# Tuning a minibinder against a GNAT acetyltransferase

The target was a GNAT family acetyltransferase from Fervidobacteriaceae, possibly a single domain of the full protein. Its binding site combined aromatic and aliphatic side chains from helices, strands and loops with several polar and charged groups.

Target sequence: MEIKITDKEMLEISFEDLKNFSETRMIHIPRKIVMNFIENGEVIGFVNFDMRYFNKNAYITYYLIPEERGKGKGKLMLREAVNFAFNELNLERLTAEVYEYNIKSINLLKRFGFKLEGQIRKGKYHDGKYYDILIYGLLKEERAG

Starting minibinder, 80 residues: GRPKSPYPFSPEVLAQHAQVLAFVIEHSRSTEEAYREVLSFFSPRLAEQVLAFAARHLRLSPRLRRRVRRVLEAVRRRLQ

The predicted pose of the binder on its target:
């Protein structure tokens, strides 16, 4: 048996097999969609969608520049992201991974009806320490509207 | 008509979606199967937009381009 380490799968995989694996990343199509938020000509934040097209899911992360925090804009950004995901992208769910110490993000996700589904132990390295990553999910039928 | 999306896609996002739909169509056994698969992933409005982009801008073989156009026509009839 020979082993080759590469950055891509060397096999072509049938679409039927891809459905069984449920992973768009196996077909090497770009999966990143970004919703950028702009005020007065300046980008103030974004929501990234890491798409799982065949599972009708996306992993979201969001960022707001420090000077715009604490002004309700994180809530606005997440509202637009949820609407976009379910009304335009035709998704069945959103998945959010959040660091266990990010209490503001956790509270915001809960406010939108996201439910805790699990954790990735030692998922985040920062300053010589490992922290857990919490996994939150929101189903299309669970959104507050 | 129908309301337009408040979230306009950049050409890059359209191209990403077009690659997904082109892959699905290429590996479908018939136009009918391709149509059902496309609409299982995207709403009719988004599917029409993405398929139109694919037919016009994506580098496709002549056979695949014809299949994309047939699916696009079916989606457009669905939207009428």
């Amino acid at each position: 048996m020979e082993i080759k380490i590469t950055d891509k799968e060397m096999l072509e995989i049938s679409f039927e097999d891809l459905k069984n694996f449920s992973e768009t990343r196996m077909i090497h199509i770009p999966r990143k969609i970004v919703m950028n938020f702009i005020e007065n000509g300046e980008v103030i934040g974004f929501v990234n969608f890491d798409m799982r097209y065949f599972n009708k899911n996306a992993y979201i992360t969001y960022y707001l520049i420090p000077e715009e925090r604490g002004k309700g804009k994180g809530k606005l950004m997440l509202r637009e992201a949820v609407n976009f995901a379910f009304n335009e992208l035709n998704l069945e769910r959103l998945t959010a991974e959040v660091y266990e110490y990010n209490i503001k993000s956790i509270n915001l996700l809960k406010r939108f009806g996201f439910k805790l589904e699990g954790q990735i132990r030692k998922g985040k390295y920062h300053d010589g320490k490992y922290y857990d990553i919490l996994i939150y999910g929101l189903l299309k039928e669970e959104r507050a509207g | 008509g129908r309301p337009k999306s408040p979230y306009p896609f950049s050409p890059e996002v359209l191209a990403q979606h077009a690659q997904v739909l082109a892959f699905v169509i290429e590996h479908s056994r018939s136009t009918e199967e391709a149509y059902r698969e496309v609409l299982s992933f995207f709403s009719p409005r988004l599917a029409e937009q993405v398929l139109a982009f694919a037919a016009r801008h994506l580098r496709l073989s002549p056979r695949l381009r014809r299949r994309v156009r047939r699916v696009l026509e079916a989606v457009r009839r669905r939207l009428q």

In the starting design, binder helix 1 laid Q16, H17, V20, F23, V24 and H27 across a surface that included target F15, I29, P30, Y53 and F54. Binder F41, in helix 2, and F42, in the following loop, met target F54 and Y53, respectively. Near the binder's N-terminus, Y7 and F9 rested against target F84.

All structures and effects on binding described here came from computation, not experiment. Each variant was made from the best design so far, called the template, and compared with it. Mutations always refer to the binder.

## Helix 2 and the middle of helix 1

F9L/F41D/F42S left predicted affinity about the same. L9 kept its contact with target F84 but lost L89. D41 exchanged packing against target F54 for a salt bridge with K56, while S42 gave up target Y53 and made a backbone hydrogen bond to N90. Binder L39 and S43 also gained hydrogen bonds, to target N90 and E88, respectively. New polar contacts may have offset the lost aromatic packing. The starting design remained the template.

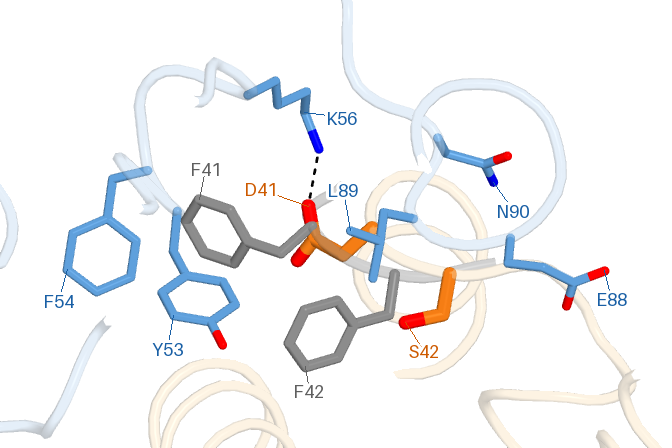
F41D and F42S near target Y53, F54, K56 and N90, with old side chains in gray, new ones in orange and target residues in blue. Each close-up shows one of several predicted models, with close polar atoms joined by dashes; some don't hold up in repeat predictions, and the text doesn't count them.

With V20M/S40A, predicted affinity increased greatly. V20 had touched target I29 and Y53, whereas the longer methionine lay against P30 and Y53. A40 preserved the hydrogen bond to target K56, which used the binder's backbone and needed no serine hydroxyl. Nearby, binder H17 gained contact with target P30, and binder F23 with target H28. A larger, flexible hydrophobic residue plausibly filled the space beside target Y53 better. Both mutations entered the template.

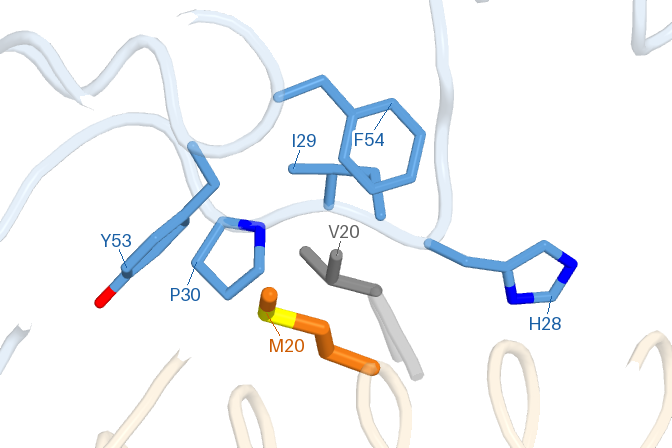
V20M beside target I29, P30, Y53 and F54.

A40S/A55L was expected neither to help nor to hurt, and was not kept. The restored serine only grazed target K56, L89 and N90, and position 55 in helix 3 had no lasting target contact with either side chain. Because undoing S40A appeared to cost little, V20M was the likelier source of the preceding gain.

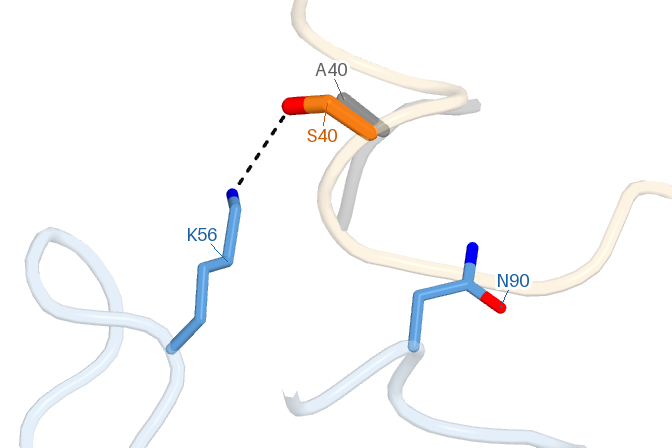
A40S near target K56 and N90.

## Around the target's aromatic patch

Predicted affinity decreased sharply with F23Y/F41Y/L58M. Y23 still met target F15, but traded M26 and H28 for L18, I27 and I29. Y41 retained target F54, lost Y53 and formed a backbone hydrogen bond to N90. Loop position 58 stayed out of steady contact. The binder shifted as a whole, perhaps because the added hydroxyls were hard to accommodate on a largely nonpolar surface.

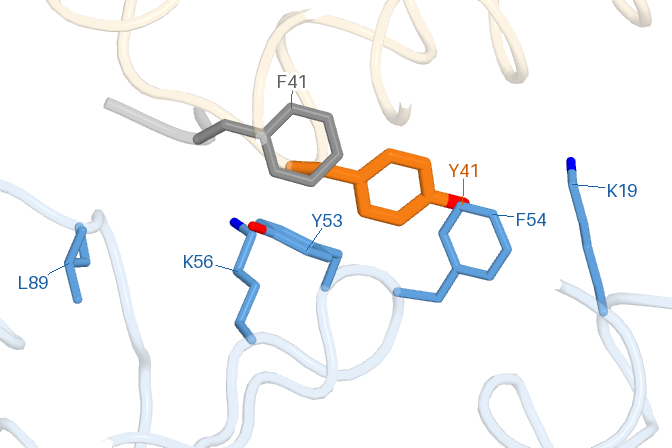
F41Y among target Y53, F54, K56 and L89.

M20V/F23Y was also expected to reduce affinity greatly. The shorter V20 lost target P30 and lay against I29, Y53 and F54. Y23 contacted target F15 and F54 but no longer M26 or H28, and binder H17 lost its hydrogen bond to target Y53. Since this variant reversed the apparently useful V20M, the tyrosine could not be blamed alone.

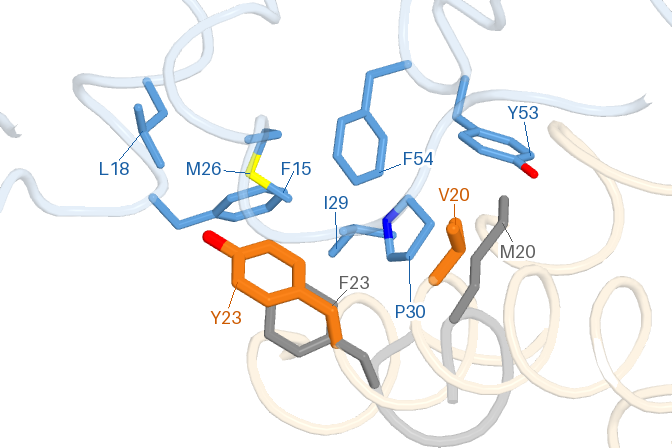
F23Y and M20V with target F15, M26, P30, Y53 and F54.

H17L/A40L/S43Y brought a large decrease in predicted affinity. H17 had touched target P30, I33 and Y53 and hydrogen-bonded to Y53; leucine kept only the Y53 packing. L40 retained the backbone bond to target K56. In the loop after helix 2, S43 had held target E88 through hydrogen bonds, including one between backbones. Y43 replaced these with bonds to target N90, K140 and the backbone of F86. Those new partners apparently did not make up for what the variant lost.

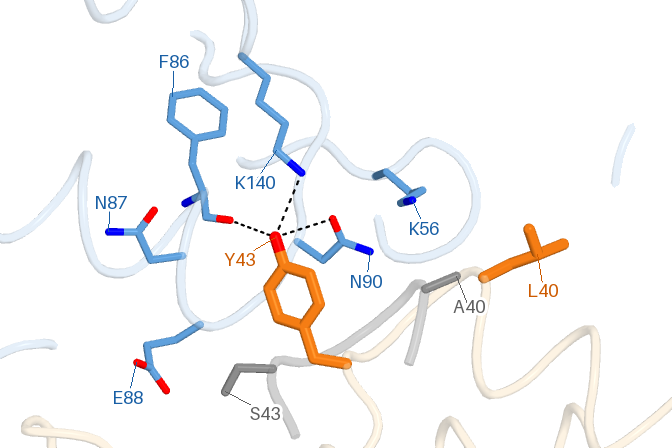
S43Y and A40L near target K56, F86, E88, N90 and K140.

M20T/F23L/L39S was expected to hurt badly. The binder could not be placed reliably on the target, so its new contacts were unknown. In the template, M20 had met target P30 and Y53, F23 had covered target F15, M26 and H28, and the backbone of L39 had bonded to target N90. All three mutations removed hydrophobic bulk, which might have weakened the interface, the binder's fold or both.

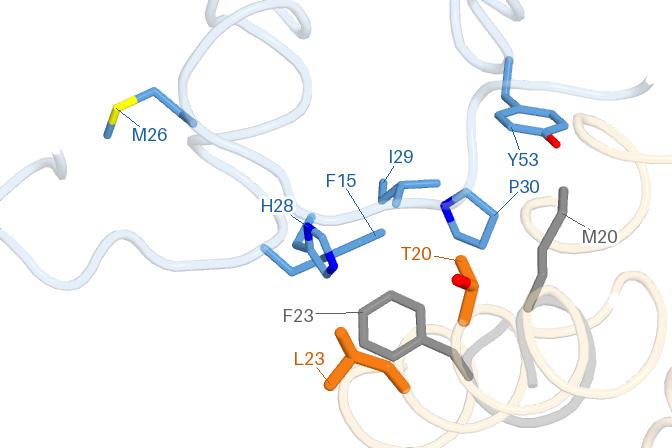
M20T and F23L with target F15, M26, H28, P30 and Y53.

## The periphery of the interface

For R59P/E73R, predicted affinity decreased steeply, and no dependable bound arrangement emerged. Neither binder R59, in a loop, nor E73, in helix 4, had made steady target contact, so the contacts did not explain the result. Proline restricts the backbone and E73R reverses a charge, making an effect on the binder's own structure possible.

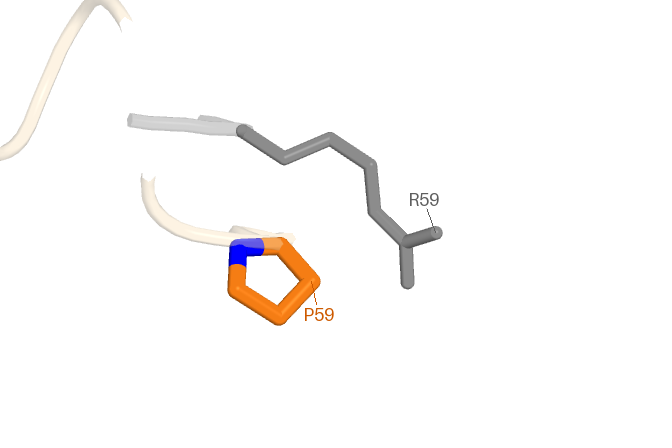
R59P, with no target residue close enough to be drawn.

V13A/M20V/R45A was expected to reduce affinity, though less drastically. Position 13 in helix 1 contributed little direct contact before or after. A45, in helix 3, could not keep arginine's salt bridge with target E88. V20 again touched target I29 instead of P30, and binder H17 again lost its bond to target Y53. This fitted the idea that valine was too small at position 20, although the missing salt bridge might also have mattered.

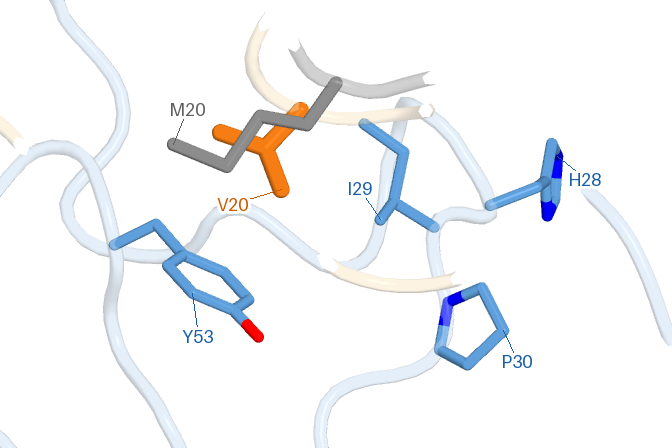
M20V beside target I29, P30 and Y53.

## Binder position 41 and the surrounding surface

F41Y/R56E caused a large drop in predicted affinity and left the binder's placement uncertain. F41 had rested against target Y53 and F54, while binder R56, in helix 3, had no stable target partner. A poorly accommodated hydroxyl at position 41 was one possible cause, but its effect could not be separated from the charge reversal.

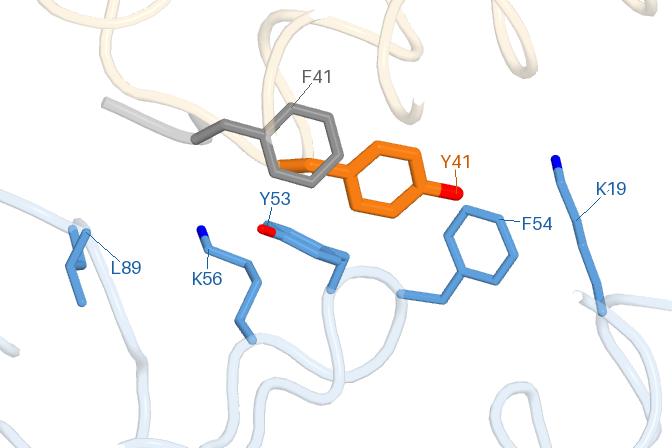
F41Y near target K19, Y53, F54 and K56.

Y7F/F23A/F41E was expected to hurt severely, again without a trustworthy model of the complex. Y7F removed the hydroxyl from a residue that had hydrogen-bonded to target E80. F23A deleted the ring that met target F15, M26 and H28, and F41E put a charge where a ring had met target Y53 and F54. Losing both aromatic side chains may have stripped away too much packing.

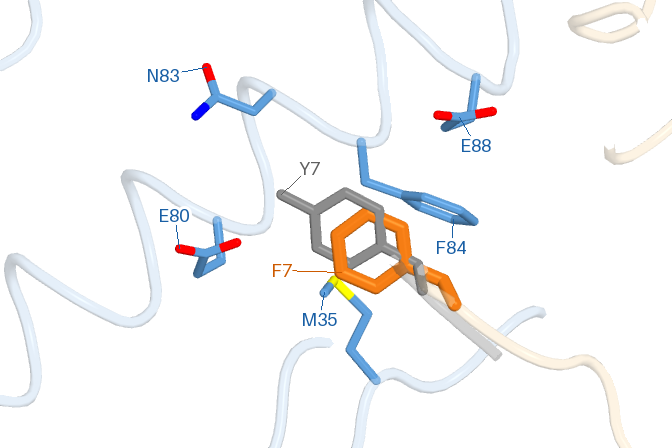
Y7F among target M35, E80, F84 and E88.

Predicted affinity fell far below the template's with M20W/F41K. Tryptophan kept target P30 and Y53 and added H28 and I29. Lysine at position 41, however, left target Y53 and F54 and only brushed E88, L89 and N90. Broader contact at position 20 thus did not rescue the variant: the indole may have been too bulky, the loss of F41 too costly, or both.

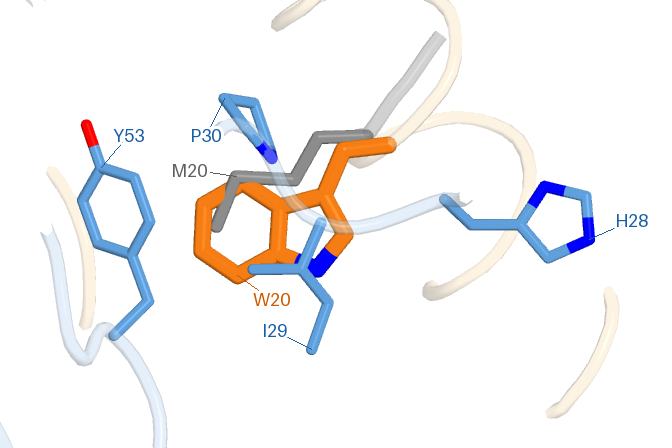
M20W beside target H28, I29, P30 and Y53.

Q16L/F41Q was expected to reduce affinity substantially. L16 touched target P30, as glutamine had. Q41 stayed against target Y53 and hydrogen-bonded to its backbone, but lost F54. Elsewhere, binder E37 gained a salt bridge with target K19, while binder F23 lost target H28. Polar contacts seemed a poor exchange for the ring here, unlike in the earlier variant containing F41D, though Q16L also removed a group capable of hydrogen bonding.

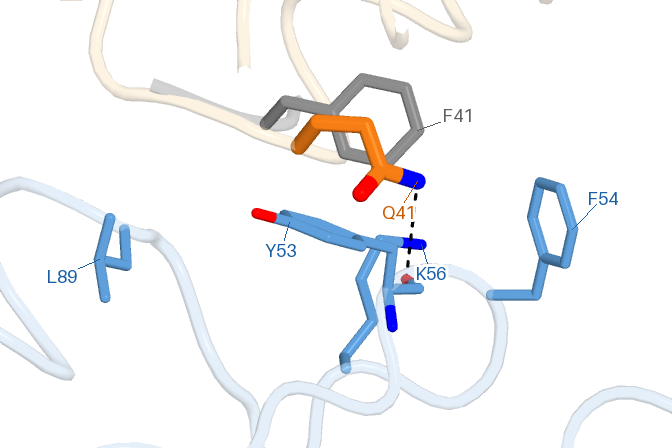
F41Q with target Y53, F54, K56 and L89.

## Helix 1 and the loop after helix 2

P8F/H17M/M20L, made on the template that still carried V20M/S40A, was expected to enhance affinity. Loop position 8 had no steady target contact before or after. M17 only skimmed the target, giving up histidine's bond to target Y53, and L20 packed against target Y53 and F54 rather than P30 and Y53. Meanwhile, binder Q16 gained contact with target R31 and hydrogen bonds to target Y53 and the K32 backbone, although binder Y7 lost target E80. Leucine may have suited the aromatic pair while Q16 took over the polar role of H17, but no mutation was tested alone. All three were carried into the new template.

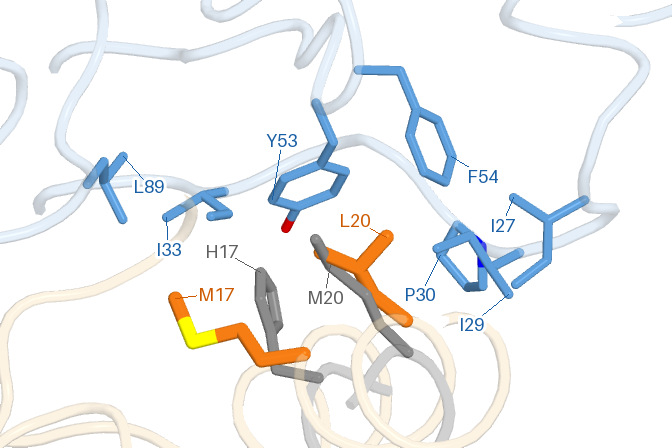
M20L and H17M near target P30, I33, Y53 and F54.

With H27W/F42Y, predicted affinity decreased. W27 met target F15 just as histidine had, gaining no partner for its extra size. Y42 kept target L89 and the backbone bond to N90 but lost Y53. Binder Q16 also stopped packing against target R31 and Y53, so looser packing around that tyrosine was a plausible cause.

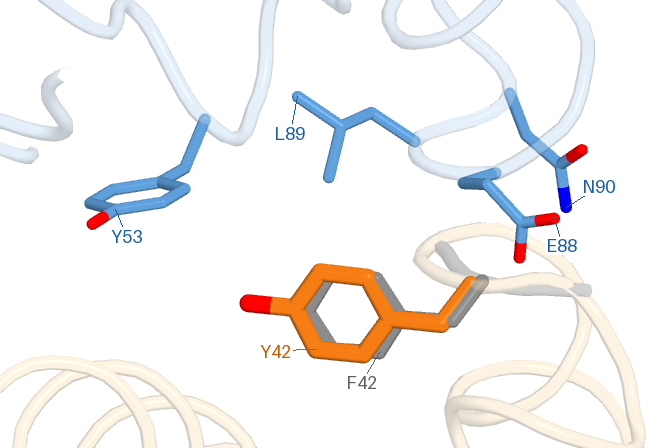
F42Y among target Y53, E88, L89 and N90.

V13W/S43H was expected to hurt considerably. Where V13 had scarcely reached target I33, tryptophan packed against both I33 and F84. H43 kept the backbone-to-backbone bond with target E88 but lost serine's additional hydrogen bonding and packing there. Binder Q16 also lost its bonds to target K32 and Y53. The added hydrophobic contact apparently could not compensate for these disrupted polar interactions.

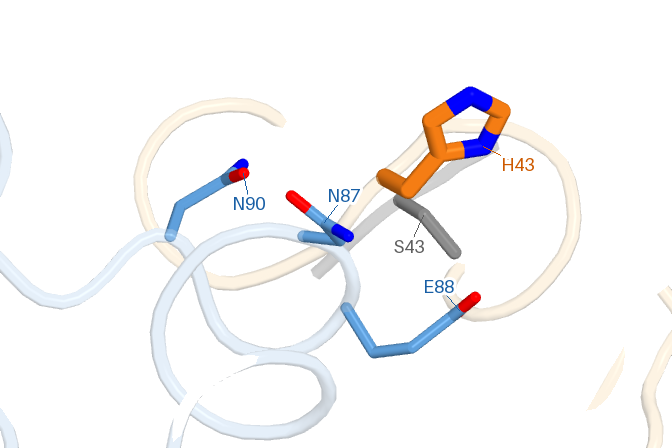
S43H beside target N87, E88 and N90.

M17H/F23Y greatly decreased predicted affinity. H17 recovered its packing against target I33 and Y53 and its hydrogen bond to Y53, while binder Q16 lost its own bond to that residue. F23 had spanned target F15, M26, I27 and F54, but Y23 retained only F15. Every variant containing F23Y had fared much worse than its template, suggesting that this nonpolar patch disfavored the hydroxyl, although other mutations were always present.

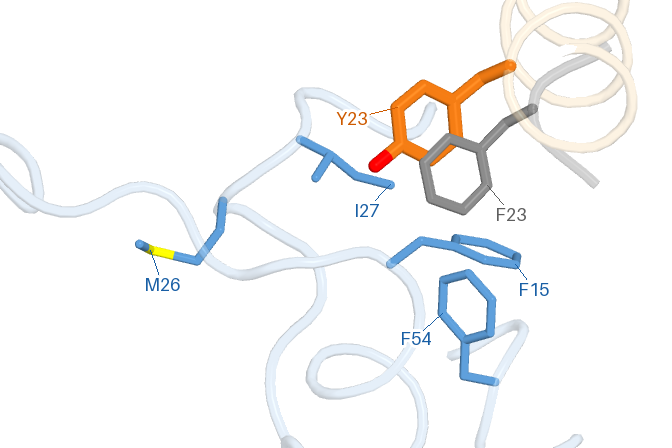
F23Y with target F15, M26, I27 and F54.

## The whole interface

The best design overall carried P8F/H17M/V20L/S40A relative to the start, and its predicted affinity was far higher. Its interface was modelled with confidence.

Final sequence: GRPKSPYFFSPEVLAQMAQLLAFVIEHSRSTEEAYREVLAFFSPRLAEQVLAFAARHLRLSPRLRRRVRRVLEAVRRRLQ

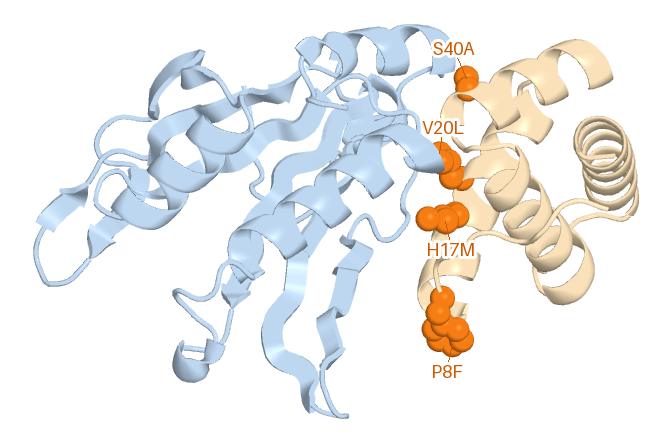
The final complex, with the target in pale blue, the binder in pale orange and side chains that differ from the start as orange spheres.

The predictions favored a binder that covered target F15, Y53 and F54 with nonpolar side chains. That meant phenylalanine at binder positions 23, 41 and 42, and a medium-sized aliphatic residue, leucine or methionine, at position 20. Binder Y7 and F9 extended the packing to target F84.

Around this core, the favored design used binder Q16 to hydrogen-bond to target K32 and Y53, the small S43 to hold target E88, and the backbones of L39 and F42 to bond to target N90. Binder position 40 accepted alanine or serine, and position 17 did not need to supply a hydrogen bond.

The predictions argued against tyrosine at position 23, valine, threonine or tryptophan at 20, and bulky rings at 43. They also disfavored polar or charged replacements for F41, apart from one neutral variant in which aspartate reached target K56. Because the mutations came in groups, these preferences were patterns across variants rather than isolated effects.